Scientist: Which surface of the target does this antibody cover?

Colleague: A mostly helical patch and the loop that follows it, near the C-terminus of NblA, a phycobilisome degradation protein from cyanobacteria. The patch mixes positively charged arginines with aromatic side chains.

Scientist: Here is the target sequence: MNTKLGNSELTLAEVFFQVYQQGKIEHSHRQHLRATLLKENISEEEQTAINRLLYAVRRGWLQIAE

And here is the starting antibody Fv: VH: EVQLVESGGGVVQPGGSLRLSCVASGFTFSSYDMNWVRQAPGKGLEWVAFVGYDGSVKYYAESVRGRFTISRDDSKNTVFLQMDSLRPEDTAIYYCAKDFSDIGSSYYTDLLDHWGQGTLVTVSS VL: QSALTQPASVSGSPGQSITISCTGTTSVVGRFNKVSWYQQHPGKAPKAIIFDASKRPSGISNRFSGSKFGNTASLTISGLQAEDEADYYCAARAPDQPFLFGGGTKVTVL

Co-folded model of the target and the binder:
């Protein structure tokens, strides 16, 4: 099994599930999202999911934890 | 003056389809999220569907998910609700409602600040 | 069976103050100050009267005030008048939908 190190234990889908279930974005979630946004090959599905998340933050439907 | 005018309501049999329209004026339509809210006779308000200002984000009430589709056409200042597989419990007045916040706002809130007068949908045999 | 609970009816005499409660879970009412209130007269569309739990849209009388404590939002109508006789709905965001309405409260002016 190729276990990924560090923050790779969660998939992006699992991060989104946790964020929406909790109603807030934790620091670790933001780091994971930032790493995804720095990829040169962001899939259309990933971009759509990120846009939906940013939309929810803008509307105040999700809280950003500091 | 903000105006929202719904149309397309009518009487259909169970299992039928209707397409509702809401024509907007008096504001920059393409900058605002839009909603459908319904009210069954003698009952309270029930939120039905949401479409984001650019059409990319949509939400549906569980009671209509898979049967209703919200969309918008900014060239016609119109939001639509395609209603398929209609059931008697879908009988209601359907209101179009405008979100208060535009895309340029520095602060967003959850408020439906303008509503149309509604269009009646009756689903009966 | 709304997740936002309102009393079915509230009544008062002209000039009195009345309060309508709206109670939900922490994830609905207590997490953000995004509760709104709507007034609906018979045969008319709803009209927004309070947003962000306590703010009034332009043109709404200061006889209408709102507050929130814990999982309960409250709408207070002071100086009750005959035209205040209407149905009142609270609304808030739930995790899985942008708007969730309470069941409504009928206000009767005696």
């Amino acid at each position: 099994m190729n276990t990924k190190l560090g923050n790779s234990e969660l998939t992006l889908a699992e991060v989104f599930f946790q964020v929406y279930q909790q109603g807030k974005i934790e620091h670790s979630h933001r780091q994971h999202l930032r790493a995804t946004l720095l990829k040169e090959n962001i899939s259309e599905e990933e971009q759509t999911a990120i846009n939906r998340l940013l939309y929810a933050v803008r509307r105040g439907w999700l809280q950003i934890a500091e | 003056e903000v105006q929202l005018v719904e149309s397309g309501g009518g009487v259909v049999q169970p299992g039928g389809s209707l397409r509702l329209s809401c024509v907007a004026s008096g504001f920059t339509f393409s900058s605002y999220d839009m909603n459908w809210v319904r009210q069954a006779p003698g009952k309270g308000l029930e939120w039905v569907a949401f479409v984001g200002y650019d059409g990319s984000v949509k939400y549906y009430a569980e009671s209509v998910r898979g049967r209703f589709t919200i969309s918008r056409d900014d060239s016609k200042n119109t939001v639509f609700l395609q209603m398929d597989s209609l059931r008697p419990e879908d009988t209601a007045i359907y209101y179009c409602a405008k979100d208060f916040s535009d895309i340029g706002s520095s602060y967003y809130t959850d408020l439906l600040d303008h509503w149309g007068q509604g269009t009646l949908v009756t689903v009966s045999s | 069976q709304s997740a936002l609970t309102q009393p079915a009816s509230v009544s008062g005499s002209p000039g009195q103050s009345i309060t309508i409660s709206c109670t939900g879970t922490t994830s609905v009412v207590g997490r953000f100050n995004k509760v709104s209130w709507y007034q609906q007269h018979p045969g008319k569309a709803p009209k927004a009267i309070i947003f962000d739990a306590s703010k009034r849209p332009s043109g709404i009388s200061n006889r209408f005030s709102g507050s929130k404590f814990g999982n309960t939002a409250s709408l207070t109508i002071s100086g009750l008048q005959a035209e205040d006789e209407a149905d009142y709905y609270c609304a808030a965001r739930a995790p899985d939908q942008p708007f969730l309405f309470g069941g409504g409260t009928k206000v009767t002016v005696l």

Colleague: Numbering is sequential along each chain, with no antibody scheme. Antibody residues carry VH or VL, and all others belong to the target. The structures are models, so every effect on binding is a prediction rather than a measurement.

At the start, VH Asp33 and VH Asp99 form salt bridges with Arg59. VH Phe50, VH Tyr53 and VH Val57 lie against Tyr55, while residues from both chains gather around Trp61.

Scientist: The opening round combines VH tyrosine 59 to serine with VL lysine 34 to leucine. What happens?

Colleague: The pair is predicted to bind more weakly than the start, which remains the current lead. VH Tyr59, in CDR-H2, rests against Arg52 and Trp61, whereas VL Lys34, in CDR-L1, has no consistent contact. Serine plausibly offers too little surface to replace the ring, but the variant cannot be placed reliably, and the two effects cannot be separated.

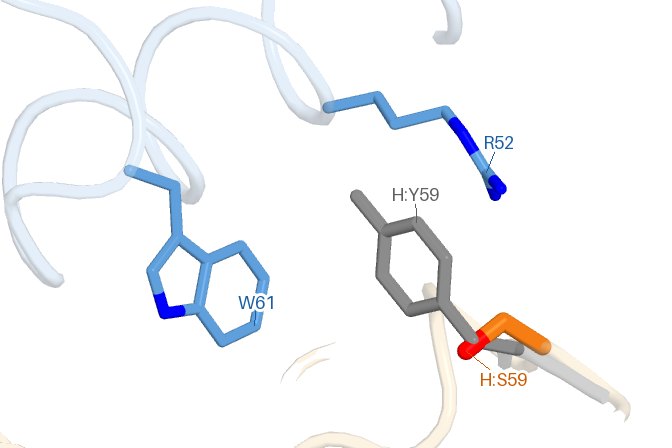
VH tyrosine 59 to serine, overlaid on the earlier pose near Arg52 and Trp61, with the old side chain gray, the new one orange and target residues blue. Dashes in these pictures mark polar contacts in a single prediction; the text follows the consensus of the predictions, so the two can differ.

Scientist: What about VH tyrosine 108 to tryptophan, in CDR-H3?

Colleague: It scores level with the current lead and is not kept. The tyrosine lies against Arg59, and either aromatic ring could in principle accommodate an arginine. With no dependable pose for the variant, whether tryptophan does so is unknown.

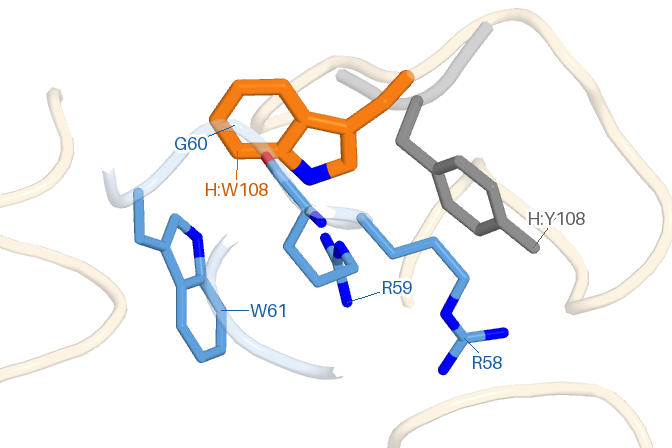
VH tyrosine 108 to tryptophan, overlaid on the earlier pose near Arg58, Arg59, Gly60 and Trp61.

Scientist: And VH aspartate 33 to threonine, in CDR-H1?

Colleague: That is a poorer predicted binder, so it is dropped. The aspartate touches and hydrogen-bonds to Tyr55, besides pairing with Arg59. Threonine removes the charge and adds a branch close to the backbone, but the pose is too uncertain to show which difference matters.

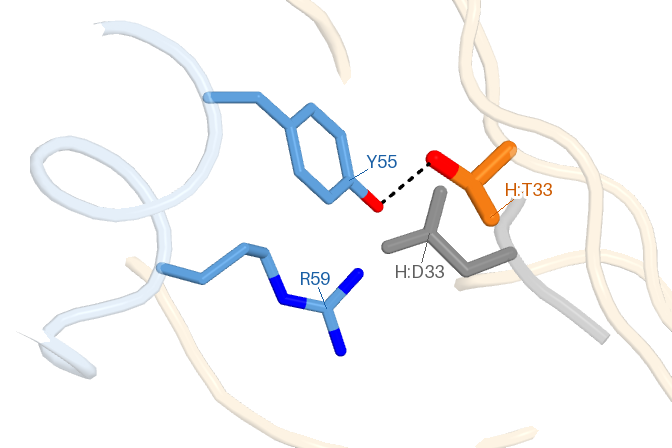
VH aspartate 33 to threonine, shown with Tyr55 and Arg59.

Scientist: How does VL arginine 93 to proline fare, in CDR-L3?

Colleague: It is predicted to bind more tightly and becomes the current lead. The arginine lies against Trp61 and hydrogen-bonds to its backbone; proline keeps only the packing. Elsewhere, VL Pro95 now meets Leu62, and VH Tyr59 gains a hydrogen bond to the Arg52 backbone, while VH Tyr53 loses its backbone hydrogen bond to Tyr55. Proline restricts backbone motion, so I infer that it holds the loop in a shape suited to Trp61 and Leu62.

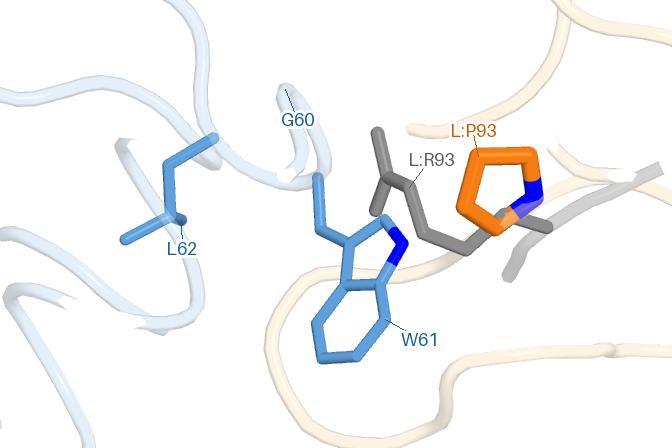
VL arginine 93 to proline, shown with Gly60, Trp61 and Leu62.

Scientist: Next come VH glycine 52 to tryptophan and VH aspartate 110 to alanine, together.

Colleague: They score far below the current lead and are discarded. VH Gly52, in CDR-H2, just grazes Tyr55. VH Asp110, in CDR-H3, forms a salt bridge with Arg59 and a hydrogen bond to Trp61. Tryptophan may crowd the helix, and alanine's side chain can make neither polar contact. Either could be responsible, and no trustworthy pose emerges.

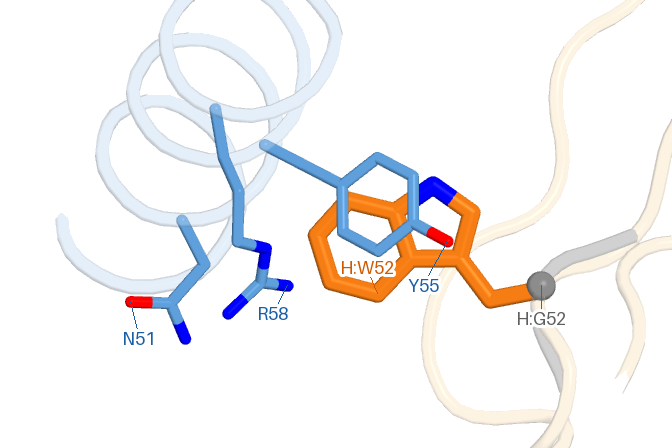
VH glycine 52 to tryptophan, overlaid on the earlier pose near Asn51, Tyr55 and Arg58.

Scientist: What of VH aspartate 33 to tryptophan with VH aspartate 110 to proline?

Colleague: This pair underperforms by a wide margin in silico, leaving the current lead in place. Two carboxylates that pair with Arg59 disappear, along with the groups that hydrogen-bond to Tyr55 and Trp61. Added bulk or a distorted CDR-H3 could also contribute. The binding arrangement is unresolved, so this round cannot apportion the loss.

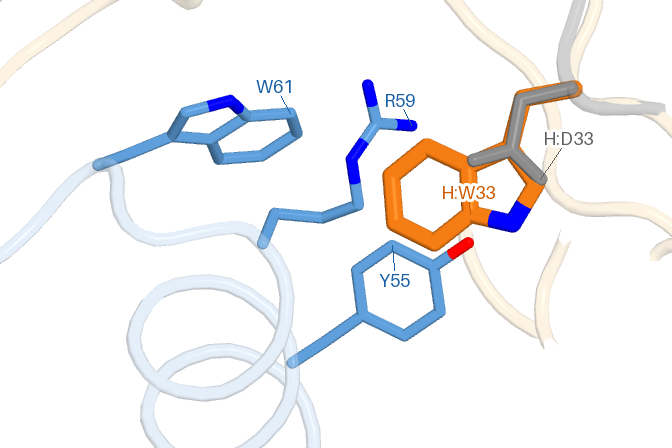
VH aspartate 33 to tryptophan, overlaid on the earlier pose near Tyr55, Arg59 and Trp61.

Scientist: Suppose we take VL proline 93 to methionine.

Colleague: Predicted binding is weaker, and proline stays. Methionine still lies against Trp61, but VL Pro95 loses Leu62. Both arginine and methionine touch the tryptophan without supporting that neighboring contact, which suggests that proline's advantage lies in shaping the loop.

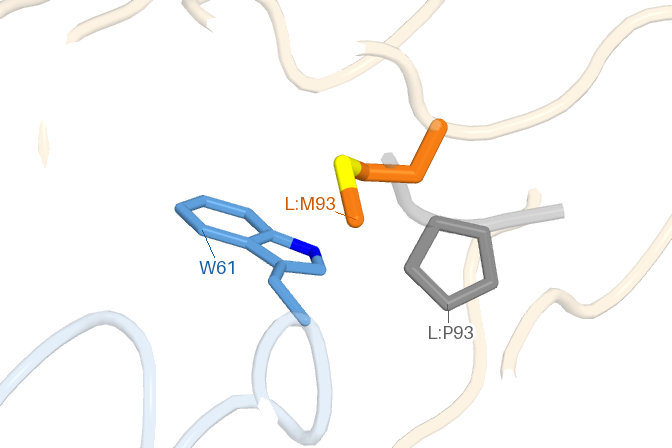
VL proline 93 to methionine, shown with Trp61.

Scientist: How about VH tyrosine 59 to isoleucine with VL alanine 94 to lysine?

Colleague: The combination outperforms the current lead in silico, and both substitutions carry forward. Isoleucine retains the packing against Arg52 and Trp61, though it gives up tyrosine's hydrogen bond to the Arg52 backbone. VL position 94, in CDR-L3, only brushes Trp61 before and after. An aliphatic side chain could suit the arginine's hydrocarbon stem and the indole ring, but the contacts reveal no clear gain, and neither substitution can be credited alone.

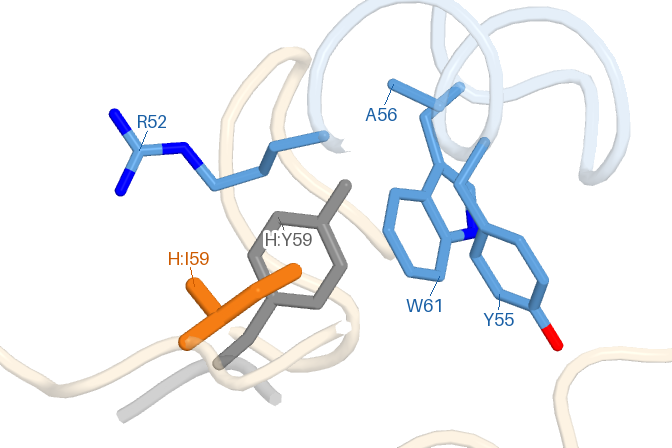
VH tyrosine 59 to isoleucine, shown with Arg52, Tyr55, Ala56 and Trp61.

Scientist: What does VL proline 95 to phenylalanine do, in the same CDR-L3 loop?

Colleague: It scores below the current lead and is set aside. Proline touches Tyr20, Gly23 and Leu62. Phenylalanine loses Gly23, keeps the others and reaches Phe16, Val19, Leu53 and Ala56. VL Asp96 also gains a salt bridge with Arg52, and VH Val57 meets Asn51. However, VH Arg65 comes close to the like-charged Arg52, and VL Phe32 leaves Gln63. Repulsion or a less constrained loop may outweigh the broader hydrophobic contact.

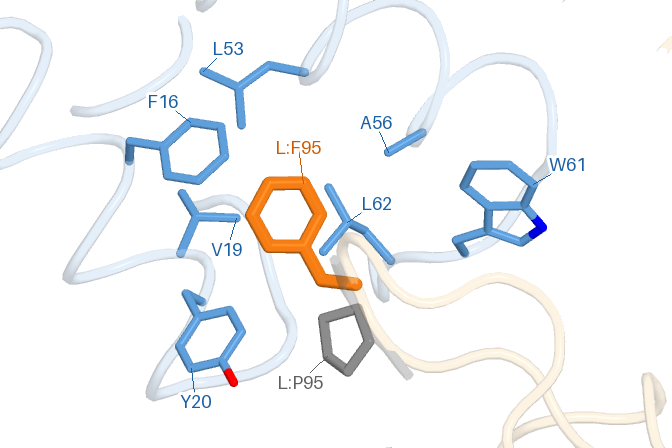
VL proline 95 to phenylalanine, shown with Phe16, Val19, Tyr20, Leu53, Ala56, Trp61 and Leu62.

Scientist: And VH isoleucine 59 to valine?

Colleague: Valine makes a poorer predicted binder, so isoleucine remains. Shorter by one carbon, it still touches Arg52 but no longer reaches Trp61. This position seems to need enough length to span both, which also fits the earlier result with the serine-containing pair.

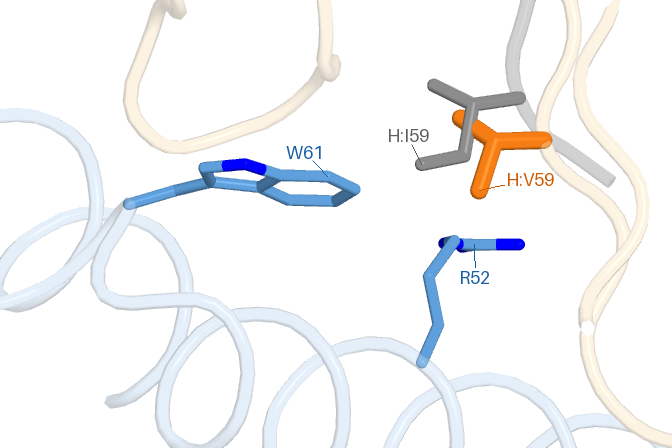
VH isoleucine 59 to valine, shown with Arg52 and Trp61.

Scientist: Now VL valine 29 to lysine, in CDR-L1.

Colleague: Predicted binding is essentially unchanged, and the substitution is not adopted. Valine has no regular partner, and lysine only skims Gln63. VL Arg31 gains a hydrogen bond to the Trp61 backbone, while it and VL Phe32 stop packing against Gln63. These exchanges at the rim may simply cancel.

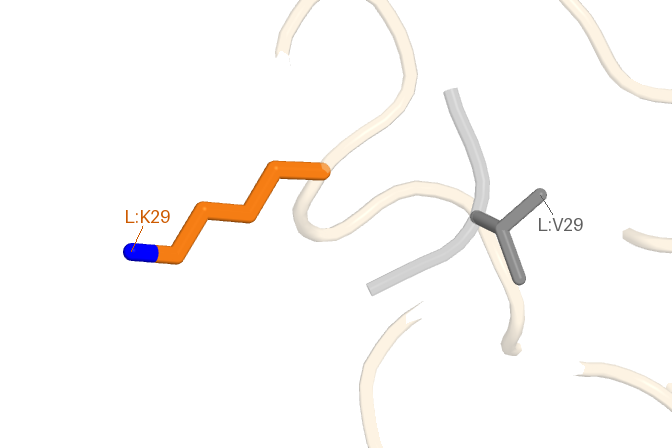
VL valine 29 to lysine, with the old binder overlaid on the new pose and no target residue near enough to draw.

Scientist: What is the result of VH glycine 52 to serine?

Colleague: It scores above the current lead and takes its place. Where glycine hardly reaches Tyr55, serine sits against it, although VL Arg31 and VL Phe32 lose their contacts with Gln63. A small side chain probably fills a gap beside the ring. Tryptophan may overfill that gap, though it appeared only alongside another substitution.

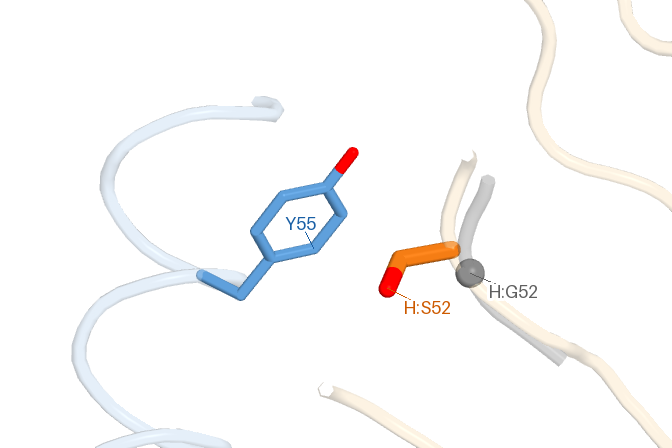
VH glycine 52 to serine, shown with Tyr55.

Scientist: How does VL proline 98 to asparagine compare, in CDR-L3?

Colleague: It is predicted to bind far more weakly and is rejected. Both residues lie against Trp61, so the contacts do not explain the drop. Possibly proline's nonpolar ring suits the indole better than an amide does, or it steadies the loop.

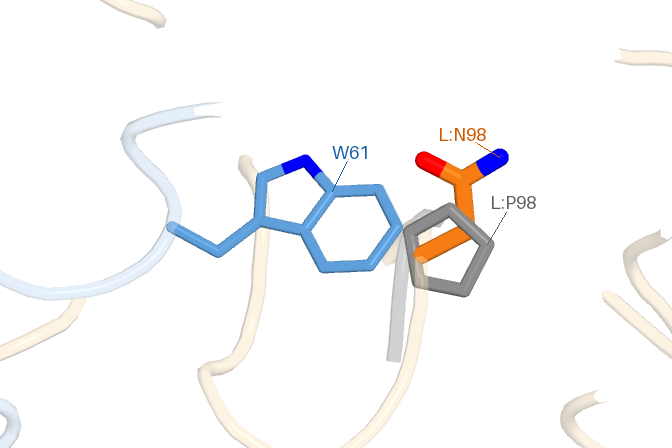
VL proline 98 to asparagine, shown with Trp61.

Scientist: What about VH aspartate 33 to glycine?

Colleague: It performs about as well in silico, and the current lead keeps its aspartate. Glycine has no lasting target contact, so the interactions with Tyr55 and Arg59 go, and VH Phe50 also loses Trp61. This salt bridge therefore looks dispensable, perhaps because VH Asp99 and VH Asp110 also pair with Arg59. Threonine's earlier loss may have more to do with shape than charge.

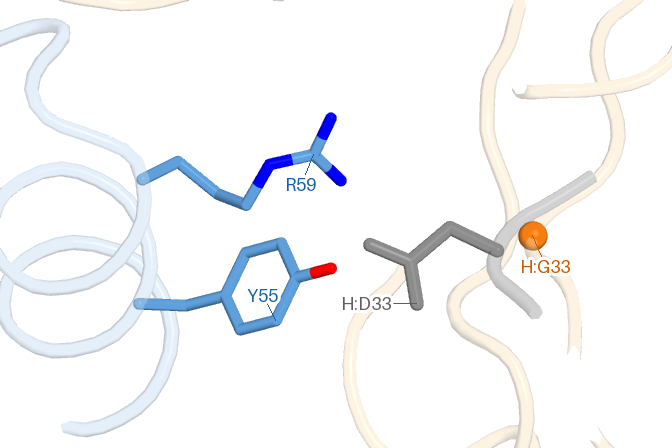
VH aspartate 33 to glycine, shown with Tyr55 and Arg59.

Scientist: And VH aspartate 33 to tryptophan by itself?

Colleague: That is a much poorer predicted binder and is not retained. Tryptophan hydrogen-bonds to Tyr55 and lies against both Tyr55 and Arg59, without the salt bridge. Meanwhile VH Ser52 loses Tyr55, VH Val57 loses Arg52, and VL Arg31 approaches the like-charged Lys24. Since glycine is tolerated, the likelier problem is bulk displacing the neighboring CDR-H2 contacts.

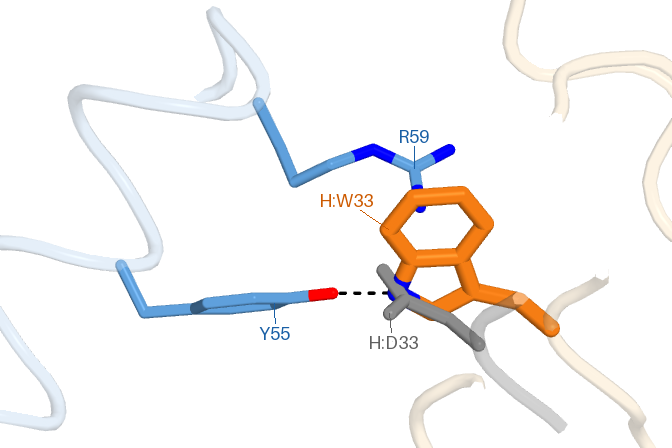
VH aspartate 33 to tryptophan, shown with Tyr55 and Arg59.

Scientist: What happens with VH tyrosine 108 to arginine?

Colleague: It underperforms in silico, so tyrosine stays. In the current lead, the tyrosine hydrogen-bonds to Arg58 and rests against Arg58 and Arg59. Arginine makes only glancing contact with either, although VH Tyr107 gains packing and a backbone hydrogen bond with Arg59. With tryptophan tolerated earlier, I infer that these arginines prefer an aromatic neighbor to another positive charge.

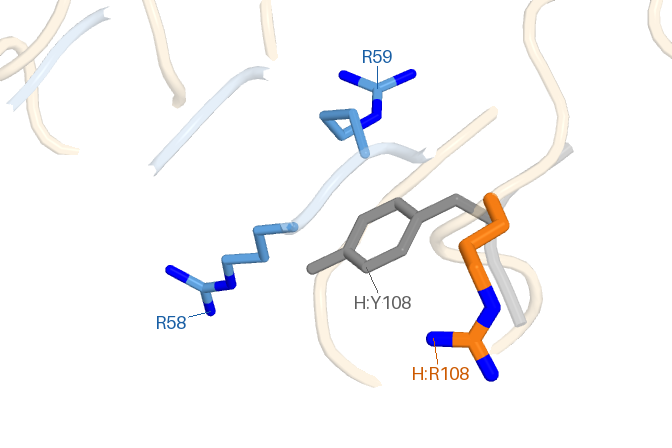
VH tyrosine 108 to arginine, shown with Arg58 and Arg59.

Scientist: Which design comes out best overall?

Colleague: The one combining VH glycine 52 to serine, VH tyrosine 59 to isoleucine, VL arginine 93 to proline and VL alanine 94 to lysine. It scores far above the start, with moderate confidence in the predicted interface.

Its sequence is: VH: EVQLVESGGGVVQPGGSLRLSCVASGFTFSSYDMNWVRQAPGKGLEWVAFVSYDGSVKIYAESVRGRFTISRDDSKNTVFLQMDSLRPEDTAIYYCAKDFSDIGSSYYTDLLDHWGQGTLVTVSS VL: QSALTQPASVSGSPGQSITISCTGTTSVVGRFNKVSWYQQHPGKAPKAIIFDASKRPSGISNRFSGSKFGNTASLTISGLQAEDEADYYCAAPKPDQPFLFGGGTKVTVL

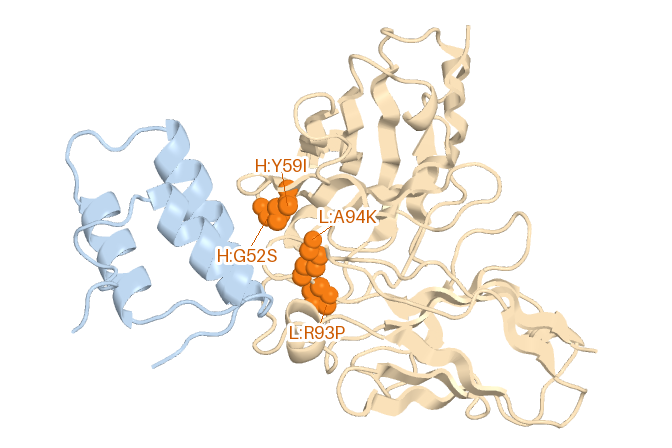
The final complex, with the target pale blue, the binder pale orange and side chains that differ from the start as orange spheres.

Scientist: So what does this target want from a binder?

Colleague: The predictions favor close, compact packing around Trp61 and Tyr55. That means prolines at VL 93 and VL 98 against Trp61, with VL Pro95 reaching Tyr20 and Leu62. VH 59 needs a side chain such as isoleucine that spans Arg52 and Trp61, and VH 52 suits a small serine beside Tyr55, which VH Phe50 and VH Val57 also cover.

Arg58 and Arg59 favor an aromatic residue at VH 108. VH Asp99 and VH Asp110 supply complementary charge to Arg59, though neither is tested alone, and VH 33 accepts aspartate or glycine.

The models argue against threonine or tryptophan at VH 33, shortening VH 59, positive charge at VH 108 and replacing the CDR-L3 prolines, even when the replacement touches more of the target.